The target was a DUF2063 domain-containing protein from a Gammaproteobacteria bacterium.

Target sequence: MSCWPRHGVRIAPPRRCCVPALPETQERFLAAVLGRDPGAAAPWPRRRLSVYRVNARENFAGALEAAFPLLHGLMGHDEFRSMSWAYQRACPSRSGNLFHCGERLPEFLTRHLAGTGDAPLAVVAEFEWLIQQVLVAADGSAVRLWQSSLPLFALWEQYQRSGLVARLAAPAAGQVESLLIRRAADGVELQRLTSAAGSES

Starting nanobody, numbered sequentially along the chain: QVQLVESGGGLVQAGGSLRLSCAASGSTSTPILMGWYRQAPGKQRDFLAVIIDGGITYYADSVKGRFTISRDNAKNTAYLQMNSLKVEDTAVYYCAAQENQGSPYDYWGQGTQVTVSS

The predicted pose of the binder on its target:
């Protein structure tokens, strides 16, 4: 596996972006901006720290929007951003590499949406994170299988064609959609698999 | 943890056939996808074929009609039947498996050399 920082893309979580050579004062400032240590805000002016905290939250939410465009469209902008900040507090980035910020989002949504009518959103997040893993795979050749009862191929295809996110249709009873996902020259390619024509049944 | 071991590689004349095997061990469940890839010296690893647990297959255009992927779920083994081999098929052949859909492509084998002589 090549080192991620050279390409900005990673399969495994990176080492922390800064080896512990950061001066203590600078590390305290970073902790305060990220909200990890409220006491680290002294001796800095609180107004300036508030601006930095807003910028950090905006960058995190922006990175999630870029990684999860279907989820973002399904939830709507305001709800997605509220979710992103709750997720950031529950699963803070350890490396500062915003590309990896979404790796625990499917698990977070599964836990928070289980048993609700919004549980399908966690499945969409899992699907989109798998697509991200394929996009960034170092070997580039790996093919992945996705299976679910949700009609995600149609949703994805319309988004690719139009840039718009359609409504997620209800799952068809007893049907499983099987998709192959693989790296292409300028993104990913999805191939819907069908059993042998289903003739006779 | 799935471990993958390829076998069946070797030297073969152009026009000949080989059958590769990939035995998966260390899993309590059948991998949802098994696949074959190859890498010639100095080139990127190429996708060849995949087969899912239900038996549906998908092939790269370059090997359609010459290569056939199959699996025996009782043995947790995937096979690649390679017919009408060409010198251009010379490569290290790799097996890979996806254990479940929530994980990255979990495991690659060590590879087995196939050499096709003219």
């Amino acid at each position: 596996m090549s080192c991620w920082p050279r390409h900005g893309v990673r399969i495994a979580p990176p080492r922390r972006c800064c080896v512990p050579a950061l001066p203590e004062t600078q590390e305290r400032f970073l902790a305060a901006v990220l909200g990890r240590d409220p006491g680290a805000a002294a001796p800095w002016p609180r107004r300036r720290l508030s601006v930095y905290r807003v910028n950090a939250r905006e960058n995190f939410a922006g990175a999630l929007e870029a990684a999860f465009p279907l989820l973002h469209g399904l939830m709507g902008h305001d709800e997605f951003r509220s979710m992103s900040w709750a997720y950031q507090r529950a699963c803070p980035s350890r490396s500062g590499n915003l590309f990896h910020c979404g790796e625990r989002l499917p698990e977070f949504l599964t836990r928070h949406l289980a048993g609700t009518g919004d549980a399908p959103l966690a499945v969409v997040a899992e699907f989109e994170w798998l697509i991200q893993q394929v996009l960034v795979a170092a070997d580039g050749s790996a093919v992945r299988l996705w299976q679910s009862s949700l009609p995600l191929f149609a949703l994805w295809e319309q988004y690719q064609r139009s840039g718009l996110v359609a409504r997620l249709a209800a799952p068809a009873a007893g049907q499983v959609e099987s998709l192959l996902i693989r790296r292409a020259a300028d993104g990913v390619e999805l191939q819907r698999l069908t059993s042998a024509a289903g003739s006779e049944s | 943890q799935v471990q993958l071991v390829e076998s069946g590689g070797g030297l073969v004349q152009a026009g000949g056939s080989l059958r590769l095997s990939c035995a998966a061990s260390g899993s309590t469940s059948t991998p949802i996808l098994m696949g074959w890839y190859r890498q010639a010296p100095g080139k990127q690893r190429d996708f060849l074929a995949v087969i899912i647990d239900g038996g549906i297959t998908y092939y790269a255009d370059s090997v359609k009609g010459r290569f056939t992927i199959s699996r025996d779920n009782a043995k947790n083994t995937a096979y690649l039947q390679m017919n009408s081999l060409k010198v251009e098929d010379t490569a290290v052949y790799y097996c890979a498996a996806q254990e479940n859909q929530g994980s990255p492509y979990d495991y690659w084998g060590q590879g087995t050399q196939v050499t096709v002589s003219s």

All structures and outcomes here were computed, and none was measured.

The p.Leu33Tyr/p.Ile52Arg/p.Gln101Ser/p.Gly102Asn mutant, modelled with the target, was seemingly a much weaker binder than the starting design. Binder Leu33 (CDR1) and Ile52 (CDR2) had rested on target Leu145, while in CDR3, Gln101 had gripped target Trp146 and Gln147, and Gly102 had grazed target Glu126. No reliable pose emerged. A charged arginine may have suited the greasy Leu145 poorly, but no swap could be singled out.

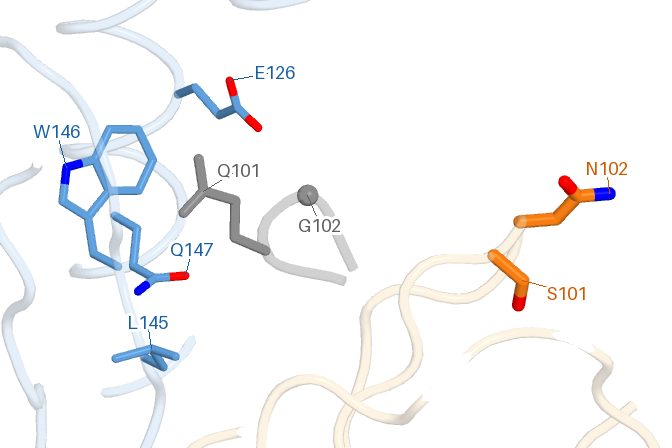
p.Gln101Ser/p.Gly102Asn laid onto the earlier pose by target Glu126, Trp146 and Gln147, with old side chains gray, new ones orange and target residues blue. Dashes in these pictures mark polar contacts in a single prediction; the text counts only contacts that most of the models share.

Our calculations indicated that p.Ile32Tyr/p.Val50Phe/p.Ser103Trp strongly disfavored complex formation. Binder Ile32 and Val50 had touched target Leu145 and Leu180, respectively, and the Ser103 backbone had hydrogen-bonded to target Arg144. With aromatic rings at all three, the nanobody could not be placed with confidence, perhaps because of crowding.

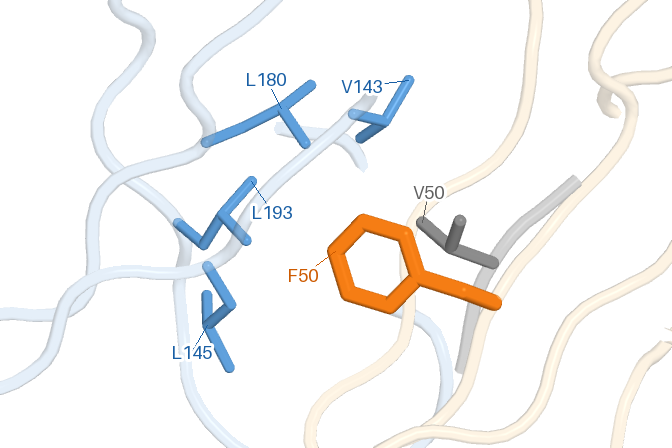
p.Val50Phe near target Val143, Leu145 and Leu180.

With p.Gln98Val, the nanobody was predicted to bind far less readily. This CDR3 glutamine had lain against target Arg144 and Leu145 and hydrogen-bonded to the Leu145 backbone. Valine is shorter and has no polar side-chain group, and the mutant had no dependable pose, suggesting that the glutamine anchored the loop to this target strand.

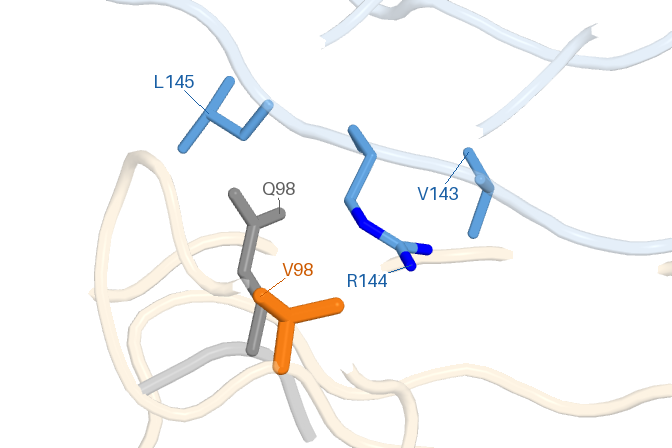
p.Gln98Val beside target Val143, Arg144 and Leu145.

p.Val50Gln/p.Tyr58Met/p.Pro104Trp was computed to be very unfavorable for binding. Binder Val50 and Tyr58 had covered target Leu180 from CDR2, and the Pro104 backbone had bonded to target Arg144. The pose became uncertain. A polar group on the hydrophobic patch, the missing tyrosine ring or a reshaped CDR3 could each have contributed.

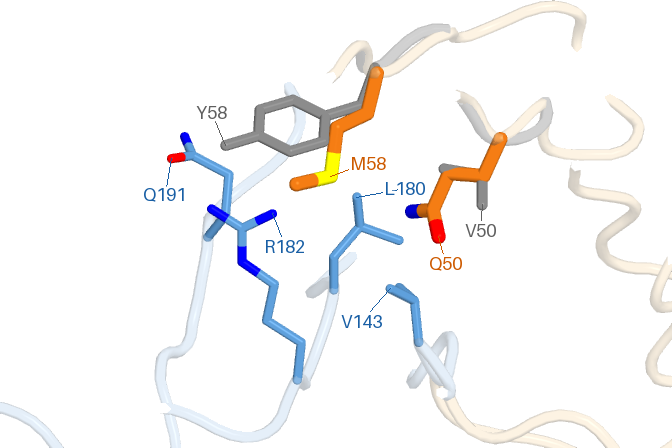
p.Val50Gln/p.Tyr58Met laid onto the earlier pose near target Leu180, Arg182 and Gln191.

For p.Tyr58Thr, predicted affinity fell below that of the best design so far, still the starting one. The tyrosine had spanned target Leu180 and Gln191, whereas threonine hydrogen-bonded to Gln191 and touched target Leu193. Binder Phe47 gained contact with target Arg182, but binder Ser103 lost its bond to Arg144. The new contacts apparently did not replace a broad ring over Leu180.

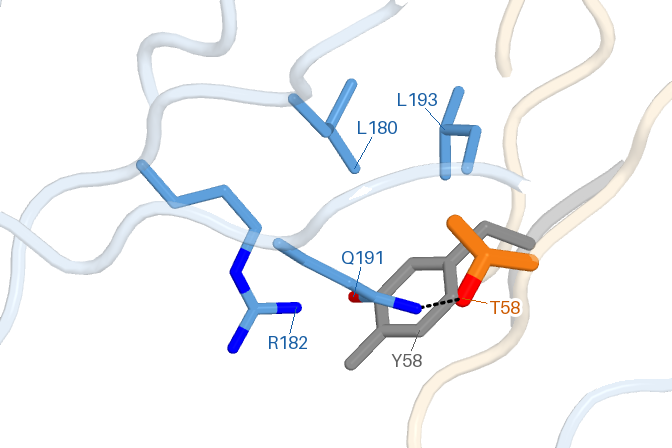
p.Tyr58Thr among target Leu180, Arg182, Gln191 and Leu193.

Upon p.Gln101Asn, the modelled complex formed more readily, and this became the best design so far. Like glutamine, asparagine sat against target Trp146 and Gln147 and hydrogen-bonded to the Gln147 backbone. Binder Arg45, in the framework, traded packing on target Ser141 for a backbone hydrogen bond, while the Ser103 bond to target Arg144 disappeared. The shorter amide may have fitted more snugly, though the contacts did not clearly explain the gain.

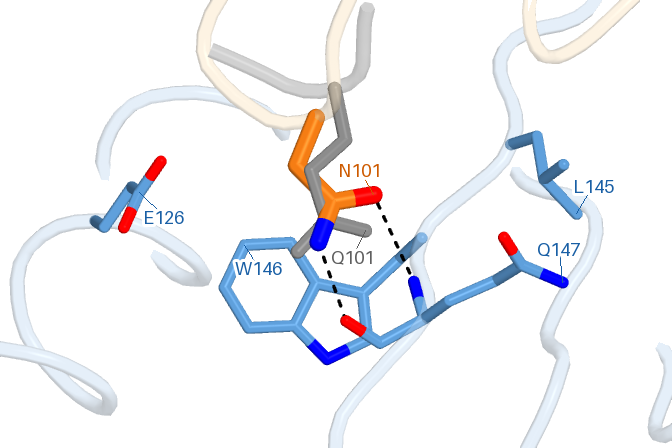
p.Gln101Asn beside target Trp146 and Gln147.

The p.Ile52Thr mutant was seemingly a stronger binder in the model, and the swap was kept. Threonine preserved this CDR2 position's contact with target Leu145, and binder Ser103 recovered its backbone bond to target Arg144. A smaller branched side chain may have let the loops settle while still covering the leucine.

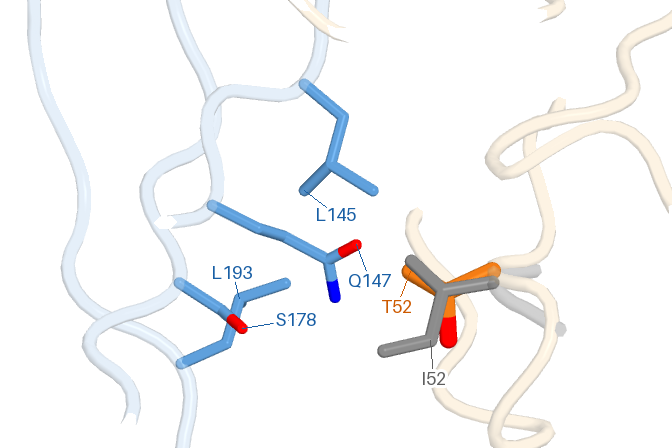
p.Ile52Thr near target Leu145, Gln147 and Leu193.

Our calculations indicated that p.Tyr105Gly was about neutral toward complex formation, and it was not adopted. Tyrosine and glycine alike only brushed target Arg144 from CDR3, although binder Arg45 lost contact with target Asp139. The ring appeared to contribute little.

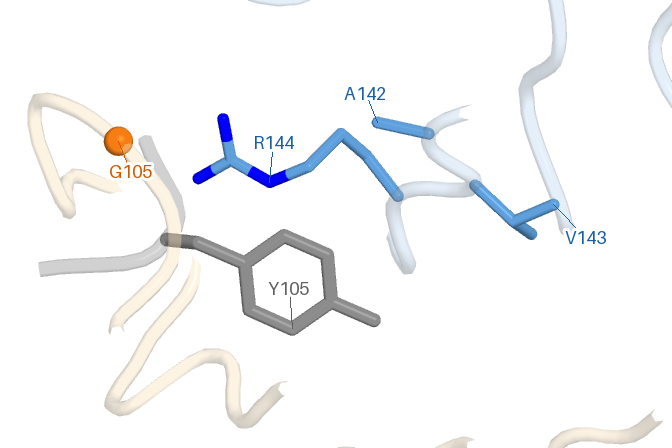
p.Tyr105Gly near target Ala142, Val143 and Arg144.

Carrying p.Asp106Leu, the nanobody was expected to bind much less readily. The CDR3 aspartate had made no consistent target contact, yet leucine left the complex without a trustworthy pose. The contacts did not account for this.

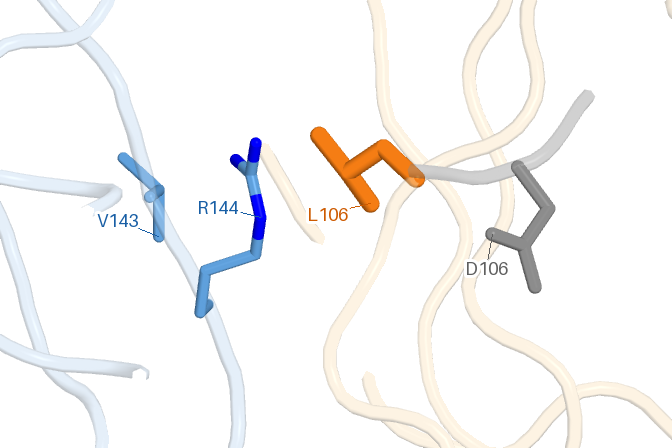
p.Asp106Leu near target Val143 and Arg144.

p.Pro104Glu was predicted to be highly unfavorable for binding. Both residues merely skimmed target Gln133 and Arg144, so the new acid found no salt bridge. In the framework, binder Tyr37 lost contact with target Ala142, and Arg45 with target Asp139. Proline's rigidity may have held CDR3 in a shape that let the framework sit close.

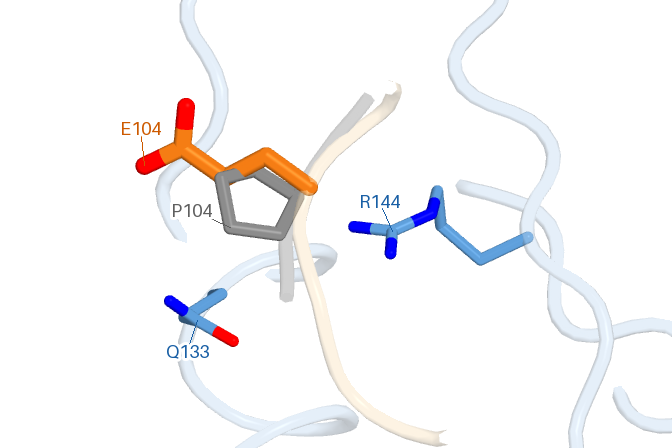
p.Pro104Glu by target Gln133 and Arg144.

For p.Thr52Ile/p.Asn100Gly/p.Asn101Ser, computed affinity dropped sharply, and no convincing pose remained. Binder Thr52 had touched target Leu145, Asn100 had grazed target Arg144, and Asn101 had held the Gln147 backbone. Ile52 had supported a pose before, so suspicion fell on the CDR3 swaps: glycine could have loosened the loop, and serine could have been too short.

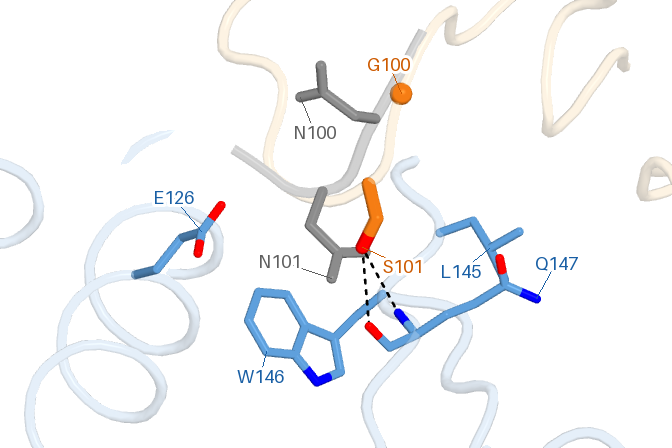
p.Asn100Gly/p.Asn101Ser near target Leu145, Trp146 and Gln147.

Upon p.Val50Ala/p.Ile56Phe/p.Pro104Val/p.Tyr105Phe, the predicted complex formed far less readily. Binder Ala50 no longer reached target Val143, Phe56 rested on target Leu193 as isoleucine had, and positions 104 and 105 lost their faint contacts. Binder Tyr37 let go of target Ala142 and the Val143 backbone, and Arg45 of target Asp139. The framework losses echoed the earlier proline replacement, though the blame could not be divided.

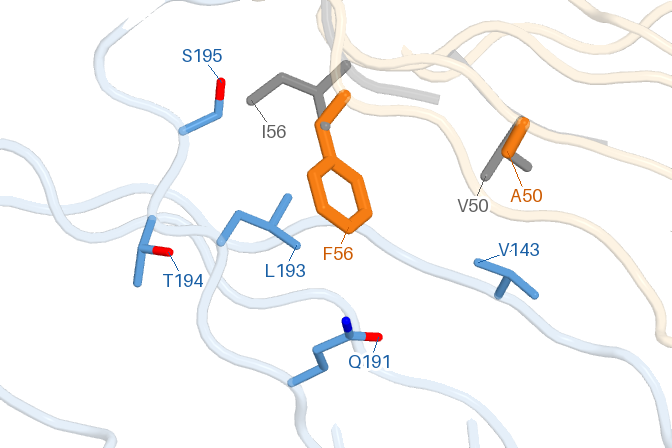
p.Val50Ala/p.Ile56Phe near target Val143, Gln191 and Leu193.

The p.Asn101Lys mutant, as modelled, was seemingly a far weaker binder. Lysine retained the contact with target Trp146 and the bond to the Gln147 backbone, but stopped packing against Gln147, and binder Val50 slipped off target Val143. A long, charged chain probably fitted this strand less well than a compact amide.

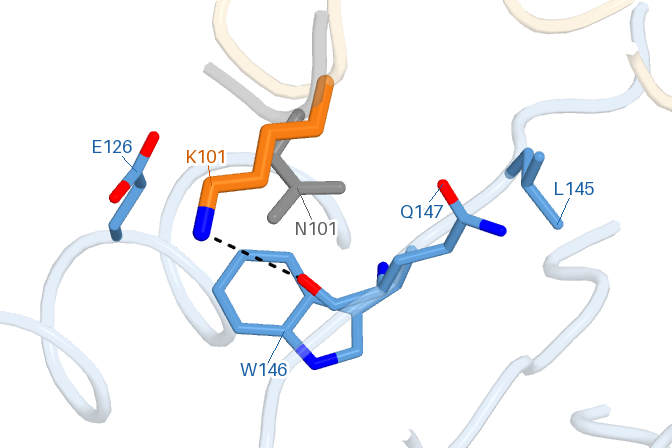
p.Asn101Lys by target Glu126, Trp146 and Gln147.

Our calculations indicated that p.Ile56Gly/p.Gly102Thr/p.Tyr105Gly favored complex formation, and all three swaps were carried forward. Binder position 56 gave up target Leu193 and only grazed Ala196. Thr102 packed against Glu126 on a target helix, where glycine had offered a backbone hydrogen bond, and Gly105 still just brushed target Arg144. Since p.Tyr105Gly alone had been neutral, the gain plausibly involved extra surface at 102 or added freedom in CDR2.

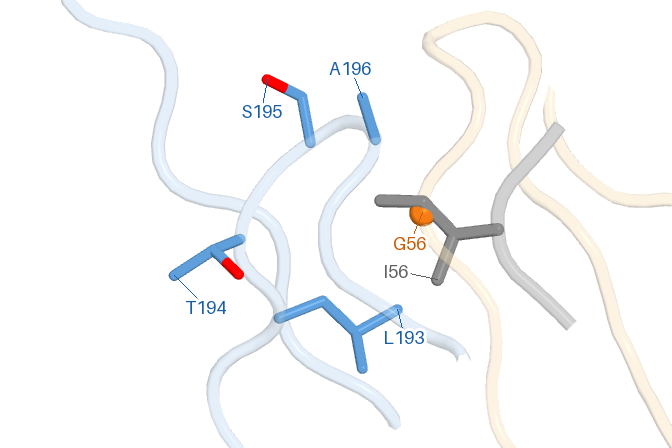
p.Ile56Gly near target Leu193, Ser195 and Ala196.

With p.Leu33Met/p.Gly56Ile/p.Asn101Gln/p.Asp106Asn, the nanobody was predicted to bind about as before, so nothing was kept. Binder Met33 added target Val143 and Leu180 to leucine's contacts, Ile56 reached target Leu193 and Ser195, and Tyr58 also touched Leu193. Gln101 matched asparagine's contacts. Binder Asp106 had by now formed a salt bridge with target Arg144, which Asn106 reduced to a hydrogen bond. Gains and losses may have cancelled.

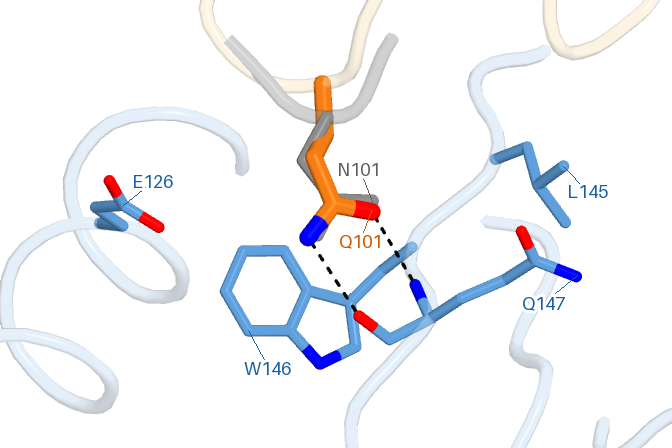
p.Asn101Gln beside target Trp146 and Gln147.

p.Gly54Thr was computed to be roughly neutral for binding and was set aside. The CDR2 glycine had grazed target Ala196, and threonine added only glancing contacts with target Gln147 and Ser195, while binder Val50 lost target Val143. This peripheral position seemed to have room for a side chain but little to hold.

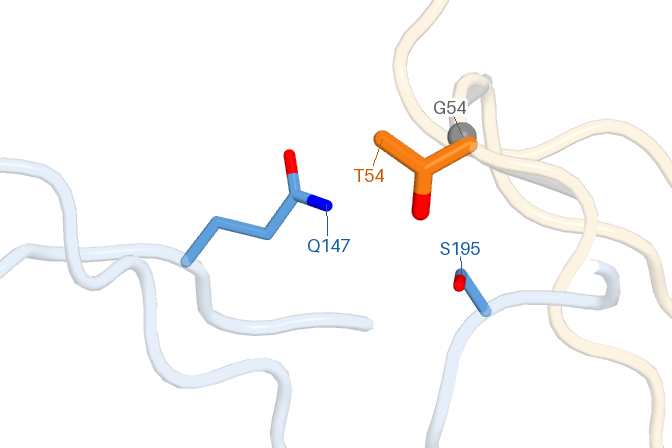
p.Gly54Thr near target Gln147 and Ser195.

For p.Ser29Phe/p.Asp53Asn/p.Gly54Thr/p.Asp106Leu, predicted affinity improved, giving a new best design so far. Binder position 29 had no regular target contact before or after, and Thr54 only skimmed target Gln147. Asn53 hydrogen-bonded to Gln147, which aspartate had scarcely touched. Leu106 exchanged the salt bridge for packing against target Ala142 and Arg144, whose long aliphatic stem can accommodate a hydrophobic neighbor. Leucine alone had fared badly in an earlier background, so its effect apparently depended on context, and no single swap could take the credit.

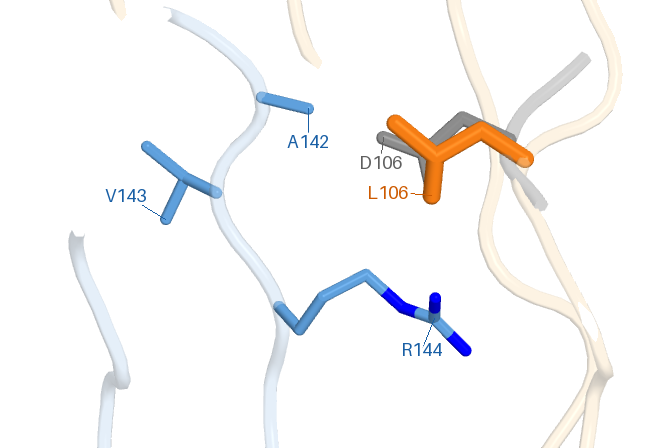
p.Asp106Leu against target Ala142, Val143 and Arg144.

Upon p.Asn101Lys in this updated background, the modelled complex formed much less readily. Lysine stayed on target Trp146 and made a salt bridge with target Glu126, but its bond to the Gln147 backbone vanished, as did binder Asn53's bond to Gln147. Both lysine mutants thus loosened the hold on Gln147, which seemed to matter more than a new charge pair.

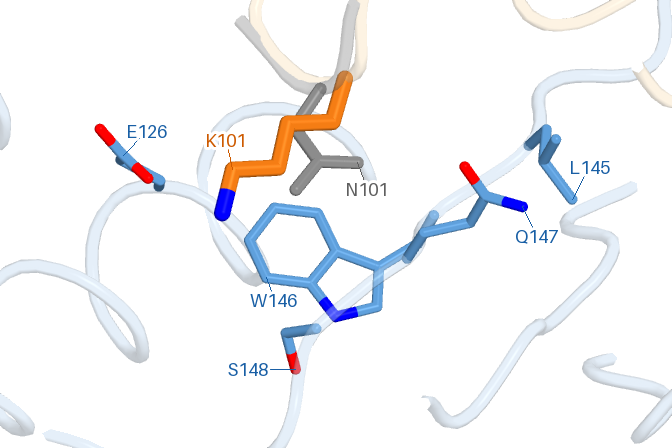
p.Asn101Lys among target Glu126, Trp146 and Gln147.

The best design overall carried p.Ser29Phe/p.Ile52Thr/p.Asp53Asn/p.Gly54Thr/p.Ile56Gly/p.Gln101Asn/p.Gly102Thr/p.Tyr105Gly/p.Asp106Leu. It had a confidently modelled interface and was predicted to bind far better than the starting nanobody.

Final sequence: QVQLVESGGGLVQAGGSLRLSCAASGSTFTPILMGWYRQAPGKQRDFLAVITNTGGTYYADSVKGRFTISRDNAKNTAYLQMNSLKVEDTAVYYCAAQENNTSPGLYWGQGTQVTVSS

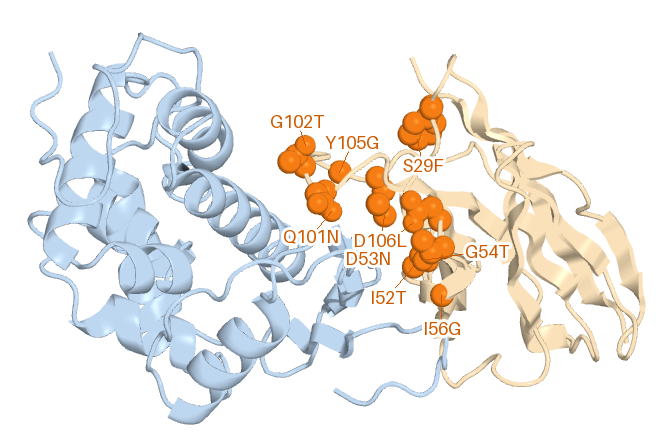
The whole final complex, with the target pale blue, the binder pale orange and side chains that differ from the start as orange spheres.

The predictions favored a binder that followed the target from Ser141 to Gln147, hydrogen-bonding to its backbone through Tyr37, Gln98 and a short, neutral amide at 101. They favored moderately sized side chains around target Val143, Leu145 and Leu180, supplied by binder Ile32, Leu33, Val50 and Thr52 alongside framework Phe47, and a tyrosine at 58 across target Leu180, Arg182 and Gln191. Binder Asn53 at target Gln147, Thr102 at Glu126 and Leu106 at Ala142 and Arg144 were favored only within combinations, while 54 and 105 were tolerant of the single swaps tried. The models argued against lysine at 101, valine at 98, threonine at 58 and replacing Pro104, and, less conclusively, against crowding the hydrophobic patch with bulky or charged residues.